Antibody Fv variants against a DUF1330 domain-containing protein

The target is a DUF1330 domain-containing protein: MPKGYWVAHIDVEDTERYKDYIAANAAPFAEYGARFLVRGGRKEVREGQMRSRTVVIEFKDFETAKACYDSVAYQDAKALRDPVSAGDMEIIEGYGG

The starting Fv, numbered sequentially along each chain, is: VH: QVQLQESGPGLVKPSETLSLTCTVSGFSISKNYWHWVRQAPGKGLEWLGVIGPRGRTKYNTPFTSRLTISVDTSKNQFSLKLSSVTAADTAVYYCAREGRAALDHWGQGTLVTVSS VL: EIVLTQSPDFQSVTPKEKVTITCRASQSVNNNLHWYQQKPDQSPKLLIKHTSTLESGIPSRFSGSGSGTDFTLTINSLEAEDAATYYCQQNRKFTATFGQGTKLEIK

Here is the predicted structure of the unmutated complex.
């Protein structure tokens, strides 16, 4: 089965409060088998406009990626970051070939 | 059920420190953001400040020099101290929990009168 | 500082009518705009969070809409118990600010 991915581009407006989100998201990420492929690494924007921080997370499949996002534990964690971050985030299925 | 209860003196003399405590039951204080909001008689709601799960505070700008919010996790309480009070600080003081980004649980409020 | 300005400050309303209250932010708050109801001598009560999400237990006659800087609370068929003061509140940038309030009274 193709993997599932979170692809996110985020501006963090308060780094200390954002750490509360990071602490809270550890449990649902462990439960759903999240694996970071990109975690705020160095980047160069070549075309268009991108928010400053990029995150790519891999899950077993698309349904697992959705289940993590929709879980009570993740949504509680997300509420901690909502006031202090702005982002675009999508859940997308990986390429099989 | 999450419940919040304000407690403290209802009368404070000018120039002294207003001190209130919010006791939280049914939920761990270490997991959320906790707010103080006040309302002067006949006026609207005024946000004072917030304390987070790791003890970090943020205060409304006019109060940064006079306001301290703290937490006592062993008692599941958070507190407000407002120094150098005047009659303008007479208000009903509310504590509130920040749930899914909004203030979803409020205390009943306690009136504090600043008077000689 | 983000300033929220509500309109109107006061409205005399008739039961069963549609009532609209607006909230304008001095800068974008995305969808981090929430609505509260406060009846006399009571604590505020959360009605709507994140612009349009109805809090559990709140009647469906209440709805919210908007984005960015312009937001609306609608009561589609006013009931007498809806006489109260309504506040918008934003928490973008980890500070919370309230609008000045809109008082609804029954004619």
């Amino acid at each position: 089965m193709p993997k599932g991915y979170w692809v996110a581009h985020i501006d963090v407006e308060d780094t200390e409060r954002y750490k509360d989100y990071i602490a809270a998201n550890a449990a649902p990420f462990a439960e759903y088998g999240a694996r970071f492929l990109v975690r705020g690494g160095r980047k160069e924007v070549r075309e268009g406009q991108m928010r400053s921080r990029t995150v790519v997370i891999e899950f077993k499949d698309f349904e697992t990626a959705k289940a993590c996002y929709d879980s009570v534990a993740y949504q509680d964690a997300k509420a901690l970051r909502d006031p202090v971050s702005a982002g675009d985030m999508e859940i997308i299925e990986g390429y099989g070939g | 059920q999450v419940q919040l209860q304000e407690s403290g003196p209802g009368l404070v003399k000018p120039s002294e420190t207003l001190s209130l405590t919010c006791t939280v039951s049914g939920f761990s204080i270490s997991k959320n953001y906790w707010h103080w909001v006040r309302q002067a008689p006949g006026k609207g709601l005024e946000w004072l400040g917030v304390i987070g799960p790791r003890g970090r505070t943020k205060y409304n700008t006019p109060f940064t020099s006079r306001l301290t919010i703290s937490v006592d996790t062993s008692k599941n309480q958070f507190s407000l101290k407002l120094s150098s009070v005047t009659a303008a600080d007479t208000a009903v003081y509310y504590c509130a929990r920040e749930g899914r980004a909004a203030l979803d649980h409020w205390g009943q409020g306690t009136l504090v009168t600043v008077s000689s | 500082e983000i300033v929220l300005t509500q309109s109107p400050d006061f409205q005399s309303v008739t039961p069963k009518e549609k009532v609209t209250i607006t909230c304008r932010a001095s800068q974008s708050v995305n969808n981090n705009l929430h609505w509260y109801q406060q009846k006399p001598d009571q604590s505020p009560k959360l009605l709507i969070k994140h612009t349009s999400t109805l809090e559990s237990g709140i009647p469906s006659r209440f709805s919210g809409s908007g984005s960015g800087t312009d937001f609306t609370l609608t009561i589609n068929s006013l009931e007498a118990e809806d006489a109260a003061t309504y506040y918008c509140q934003q928490n973008r940038k980890f500070t919370a600010t309230f609008g000045q309030g809109t008082k609804l009274e029954i004619k």

All structures and outcomes described here are computed predictions, not measurements.

With heavy-chain p.Tyr33His, the predicted association with the target seems to deteriorate, so the starting design remains the incumbent, the best so far. Tyr33, in CDR-H1, lies against target Arg17, Asp20 and Leu80 and hydrogen-bonds to Asp20. The smaller histidine may not span these residues, though the variant cannot be placed reliably.

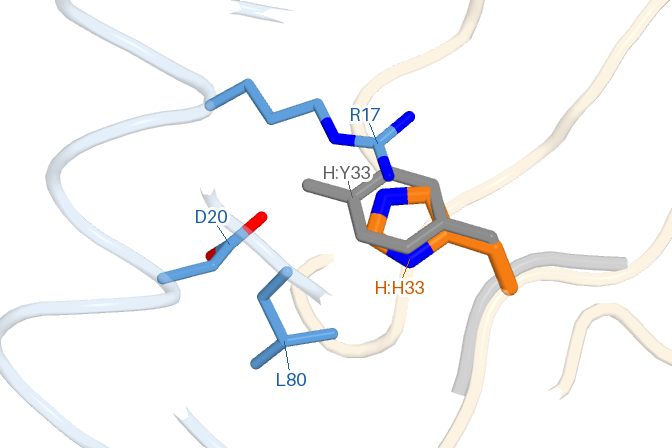
Heavy-chain p.Tyr33His is overlaid on the earlier pose, with the old side chain gray, the new one orange, and target Arg17, Asp20 and Leu80 blue. Only one of the repeated predictions is pictured each time, with dashes for its possible hydrogen bonds; a bond that most other predictions lack is treated as absent in the text.

Carrying heavy-chain p.Tyr33Trp, the modelled complex appears less stable than the incumbent. Tryptophan offers a larger ring but lacks the hydroxyl that reaches target Asp20. Its pose is uncertain, and either difference could be responsible.

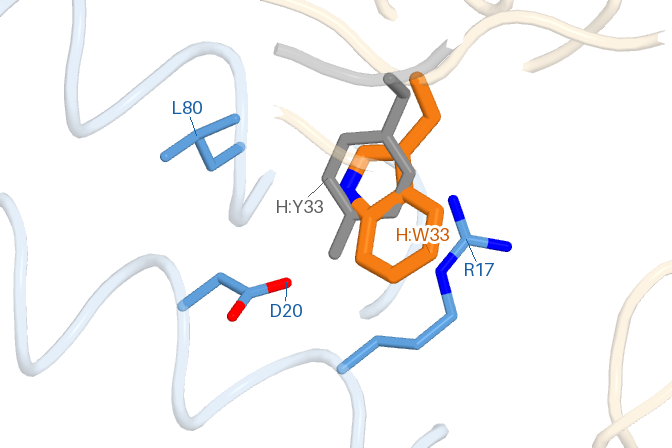
Heavy-chain p.Tyr33Trp is shown with target Arg17, Asp20 and Leu80.

The next change is heavy-chain p.Tyr33Phe, and the predicted outcome for binding is a decline. No dependable pose emerges, but phenylalanine removes only the hydroxyl, which suggests that the hydrogen bond to target Asp20 matters.

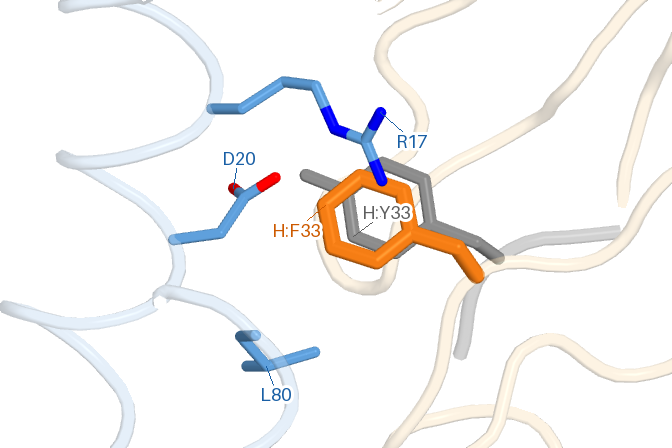
Heavy-chain p.Tyr33Phe appears beside target Arg17, Asp20 and Leu80.

If heavy-chain p.Pro53His is tested, it should come out behind the incumbent. Pro53, in CDR-H2, rests against target Asp20. Histidine adds bulk and releases proline's constraint on the backbone, either of which might unsettle the loop, but its own contacts remain unclear.

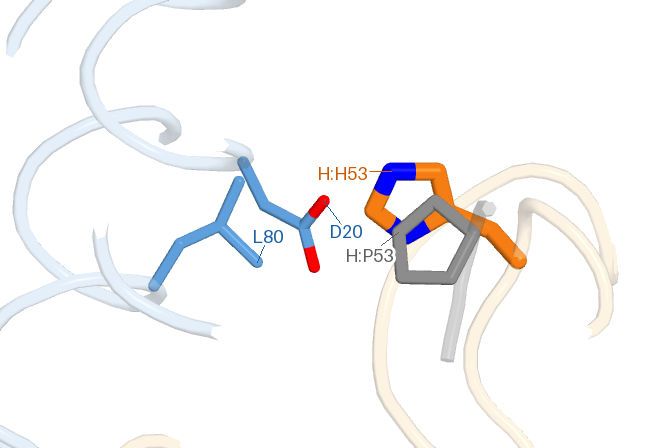
Heavy-chain p.Pro53His is shown with target Asp20 and Leu80.

Swapping in heavy-chain p.Arg56Ser is expected to leave an about equally good binder, and the incumbent stands. Arg56, in CDR-H2, forms a salt bridge with target Asp14 and leans on Glu16, whereas serine only grazes target Asp20. Heavy-chain Arg100 also loses its packing against target Gln75. These losses cost little, perhaps because water competes well for surface charges.

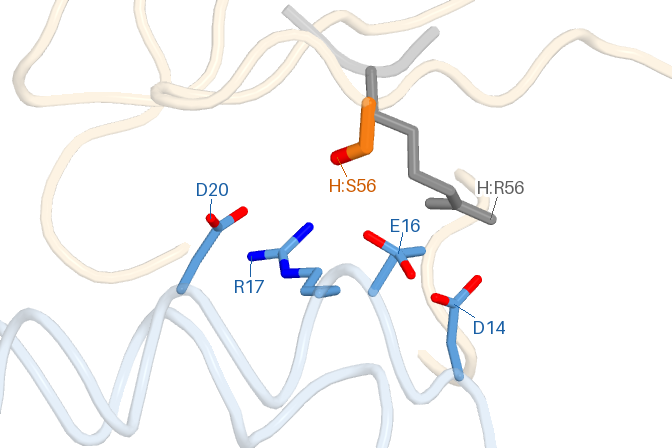
Heavy-chain p.Arg56Ser is drawn with target Asp14, Glu16, Arg17 and Asp20.

Consider light-chain p.Phe94Trp, which tends to leave predicted binding alone and is not kept. Phe94, in CDR-L3, sits against target Asp14 and Arg17, and the larger tryptophan reaches Val84 as well. Heavy-chain Arg54 meanwhile loses its packing against target Asp20, which may offset the gain.

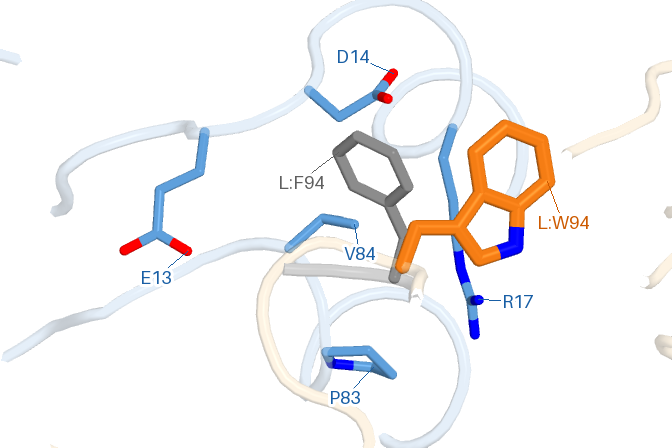
Light-chain p.Phe94Trp appears among target Glu13, Asp14, Arg17, Pro83 and Val84.

With light-chain p.Lys93Ala, the computed association seems to hold, and the incumbent stays. Lys93, in CDR-L3, shares a backbone-to-backbone hydrogen bond with target Pro83, while alanine makes no lasting contact. Heavy-chain Arg100 comes away from target Gln75, and heavy-chain Ala101 replaces light-chain Asn91 against target Pro83. Keeping that proline covered may be enough to compensate.

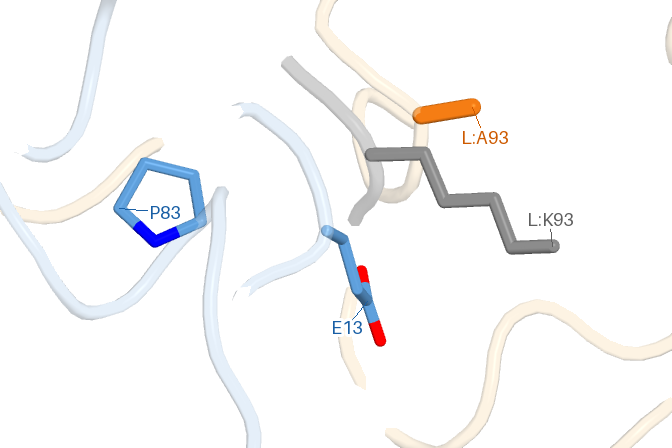
Light-chain p.Lys93Ala is shown with target Glu13 and Pro83.

Carrying heavy-chain p.Gly99Tyr, the modelled complex appears more stable than the incumbent, and the change is carried forward. Gly99, in CDR-H3, has no persistent contact, whereas tyrosine settles against Ala79 on a target helix. Alanine's small side chain plausibly leaves room for a ring to cover nonpolar surface.

The neighbouring heavy-chain Arg100 rearranges too. It gives up its salt bridge with target Asp76, trades packing for a hydrogen bond at Gln75, meets Ala79 and comes close to the like charge of Lys78. Light-chain Asn91 leaves target Pro83. The improvement is a net result, so it may not come from the ring's contact alone.

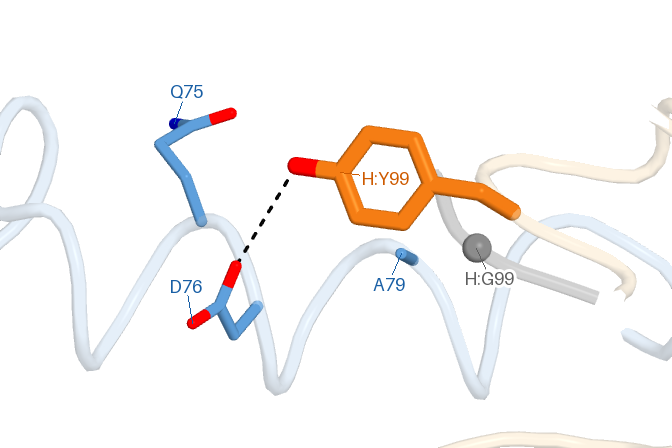
Heavy-chain p.Gly99Tyr is drawn with target Gln75, Asp76 and Ala79.

Heavy-chain p.Tyr33Trp is now made on the new incumbent, and the predicted outcome is a decline. Tryptophan keeps tyrosine's contact with target Arg17 but loses both Leu80 and the hydrogen bond to Asp20. Elsewhere, light-chain Phe94 gains contact with target Asp14, and heavy-chain Arg54 parts from target Lys19. A larger ring seems a poor substitute for tyrosine's shape and hydroxyl.

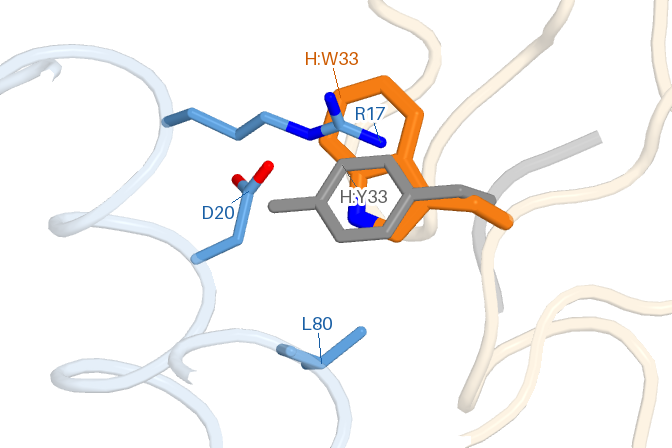
Heavy-chain p.Tyr33Trp appears beside target Arg17, Asp20 and Leu80.

If heavy-chain p.Pro53Arg is tested, it should come out far behind the incumbent. Pro53 here touches target Asp20 and Leu80. Arginine might seem suited to the nearby acidic residues, yet the variant finds no well-defined pose. Together with the histidine round, this suggests that the site needs a compact or rigid residue.

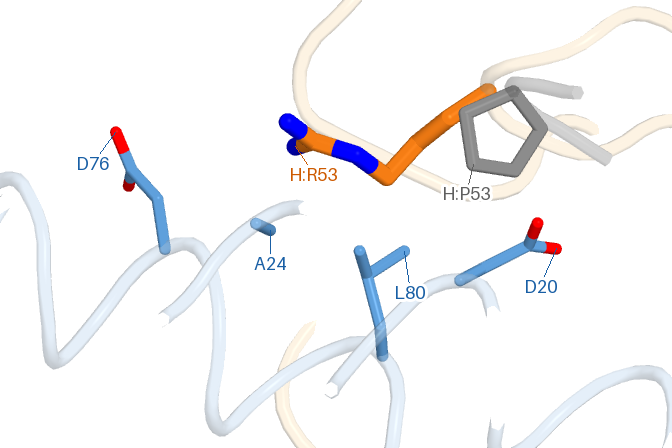
Heavy-chain p.Pro53Arg is shown with target Asp20, Ala24, Asp76 and Leu80.

Swapping in heavy-chain p.Tyr33Leu is predicted to leave a much weaker binder. Leucine has neither a flat ring to lay against target Arg17 and Leu80 nor a hydroxyl for Asp20. Losing both probably explains the large drop, although the variant's placement is too uncertain to confirm it.

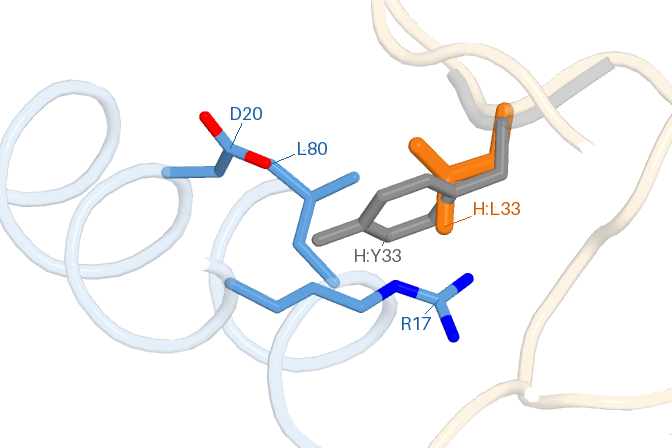
Heavy-chain p.Tyr33Leu is overlaid on the earlier pose with target Arg17, Asp20 and Leu80.

Consider light-chain p.Phe94Met, which tends to leave computed binding where it is and is not adopted. Phe94 rests on target Arg17 in the incumbent, while the flexible methionine only brushes Asp14 and Arg17. The aromatic contact therefore seems to bring little net benefit.

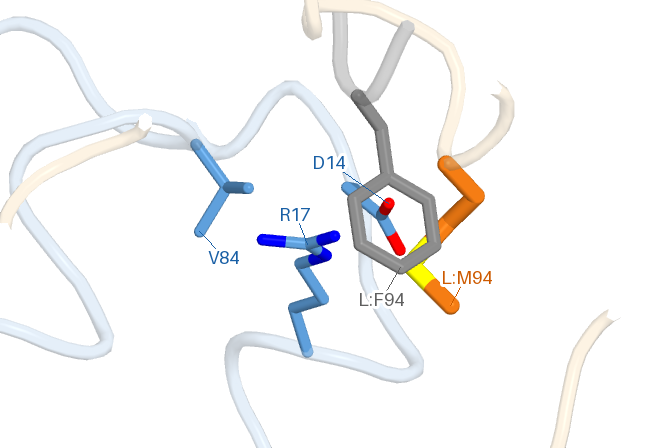
Light-chain p.Phe94Met is drawn with target Asp14, Arg17 and Val84.

With heavy-chain p.Arg100Gly, the predicted association seems to improve, and this variant becomes the incumbent. Arg100, in CDR-H3, hydrogen-bonds to target Gln75 and contacts Ala79, but holds its positive charge near Lys78. Glycine only skims target Ala79 and Asp82. Heavy-chain Tyr99 now packs against target Asp76 and light-chain Lys93 regains its backbone bond to target Pro83, while heavy-chain Arg54 leaves target Lys19. Removing the repulsion and bulk probably lets the loops seat better.

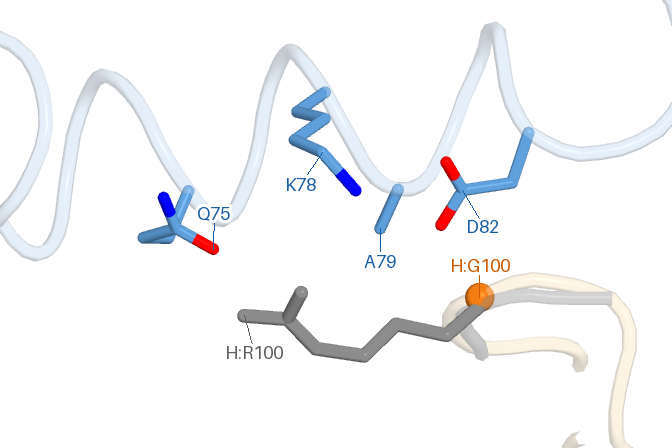
Heavy-chain p.Arg100Gly appears with target Gln75, Lys78, Ala79 and Asp82.

Carrying heavy-chain p.Ala101Met, the modelled complex appears far less stable than the incumbent. Ala101, in CDR-H3, sits against target Pro83, and methionine keeps that contact while extending to Arg17. However, heavy-chain Tyr99 loses its hydrogen bond and packing with target Asp76, and light-chain Lys93 loses its backbone bond to target Pro83. The longer side chain may wedge the surfaces apart.

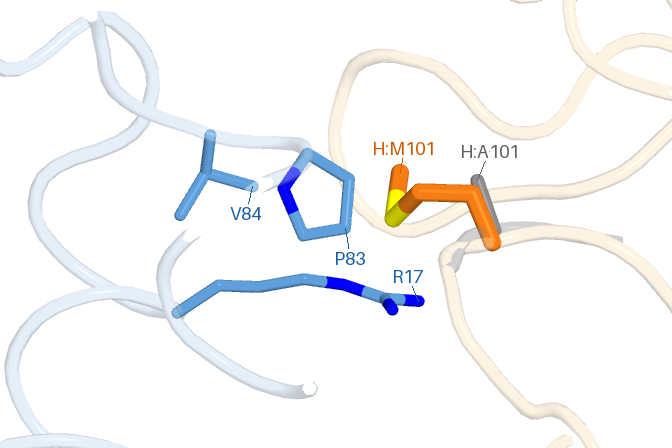
Heavy-chain p.Ala101Met is shown with target Arg17, Pro83 and Val84, the old binder overlaid on the new pose.

Another round makes light-chain p.Phe94Gly. The predicted outcome for binding is an improvement, and the change is kept. The ring's packing against target Arg17 gives way to glancing contacts with Arg17, Pro83 and Val84, and heavy-chain Lys58, in CDR-H2, gains a salt bridge with target Asp14. Since phenylalanine, tryptophan and methionine fare alike, glycine may help by clearing room for that bridge or by freeing the loop's backbone.

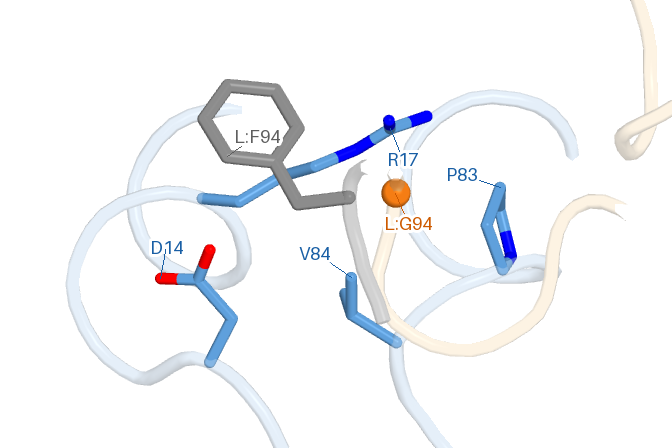
Light-chain p.Phe94Gly is drawn with target Asp14, Arg17, Pro83 and Val84.

If heavy-chain p.Gly100Ser is tested, it should come out about level with the incumbent, so glycine stays. Where glycine hardly meets the target, serine contacts Ala79 and hydrogen-bonds to Asp82. The added contacts bring no clear gain, possibly because the new bond only replaces bonds to water.

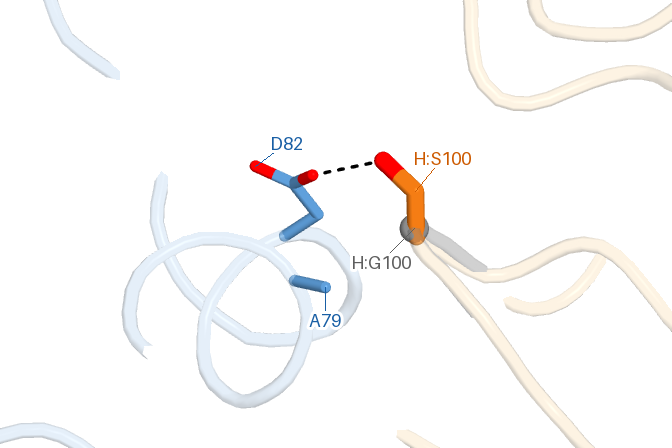
Heavy-chain p.Gly100Ser appears beside target Ala79 and Asp82.

The best design overall combines heavy-chain p.Gly99Tyr and p.Arg100Gly with light-chain p.Phe94Gly. It is predicted to bind far better than the start, and its interface is modelled with confidence.

Its sequence is: VH: QVQLQESGPGLVKPSETLSLTCTVSGFSISKNYWHWVRQAPGKGLEWLGVIGPRGRTKYNTPFTSRLTISVDTSKNQFSLKLSSVTAADTAVYYCAREYGAALDHWGQGTLVTVSS VL: EIVLTQSPDFQSVTPKEKVTITCRASQSVNNNLHWYQQKPDQSPKLLIKHTSTLESGIPSRFSGSGSGTDFTLTINSLEAEDAATYYCQQNRKGTATFGQGTKLEIK

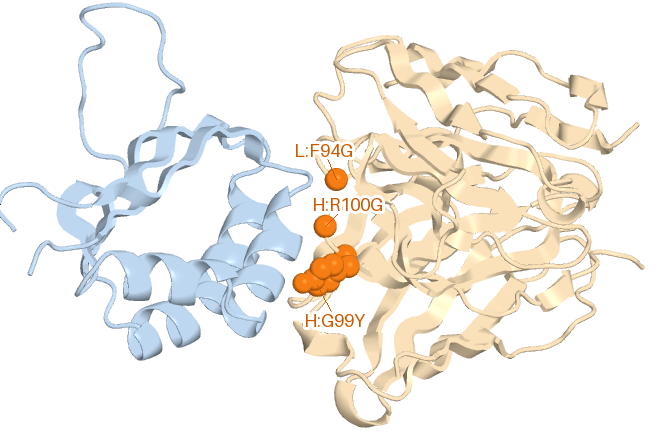
The whole final complex shows the target in pale blue and the binder in pale orange, with side chains that differ from the start as orange spheres.

Against this target, the predictions favor an interface built around two heavy-chain tyrosines. Tyr33 covers target Arg17 and Leu80 and hydrogen-bonds to Asp20, and histidine, tryptophan, phenylalanine and leucine all fall short there. Tyr99 covers target Asp76 and Ala79 and hydrogen-bonds to Asp76. Around them, compact residues are preferred: proline at heavy-chain 53, glycine or serine at heavy-chain 100, alanine at heavy-chain 101 and glycine at light-chain 94.

Complementary charges complete the modelled interface. Heavy-chain Arg54 pairs with target Asp20, heavy-chain Arg56 and Lys58 with target Asp14, heavy-chain Glu98 with target Arg17, and light-chain Arg92 with target Glu13. Of these binder residues only Arg56 is varied, and it appears dispensable in the starting design. Target Pro83 is held by heavy-chain Ala101, light-chain Asn91 and the backbone of light-chain Lys93, a position that tolerates alanine.

The predictions argue against replacing heavy-chain Tyr33, adding bulk at heavy-chain 53 or 101, or leaving a long positive side chain near target Lys78. They favor an added contact only when it is worth more than whatever it displaces.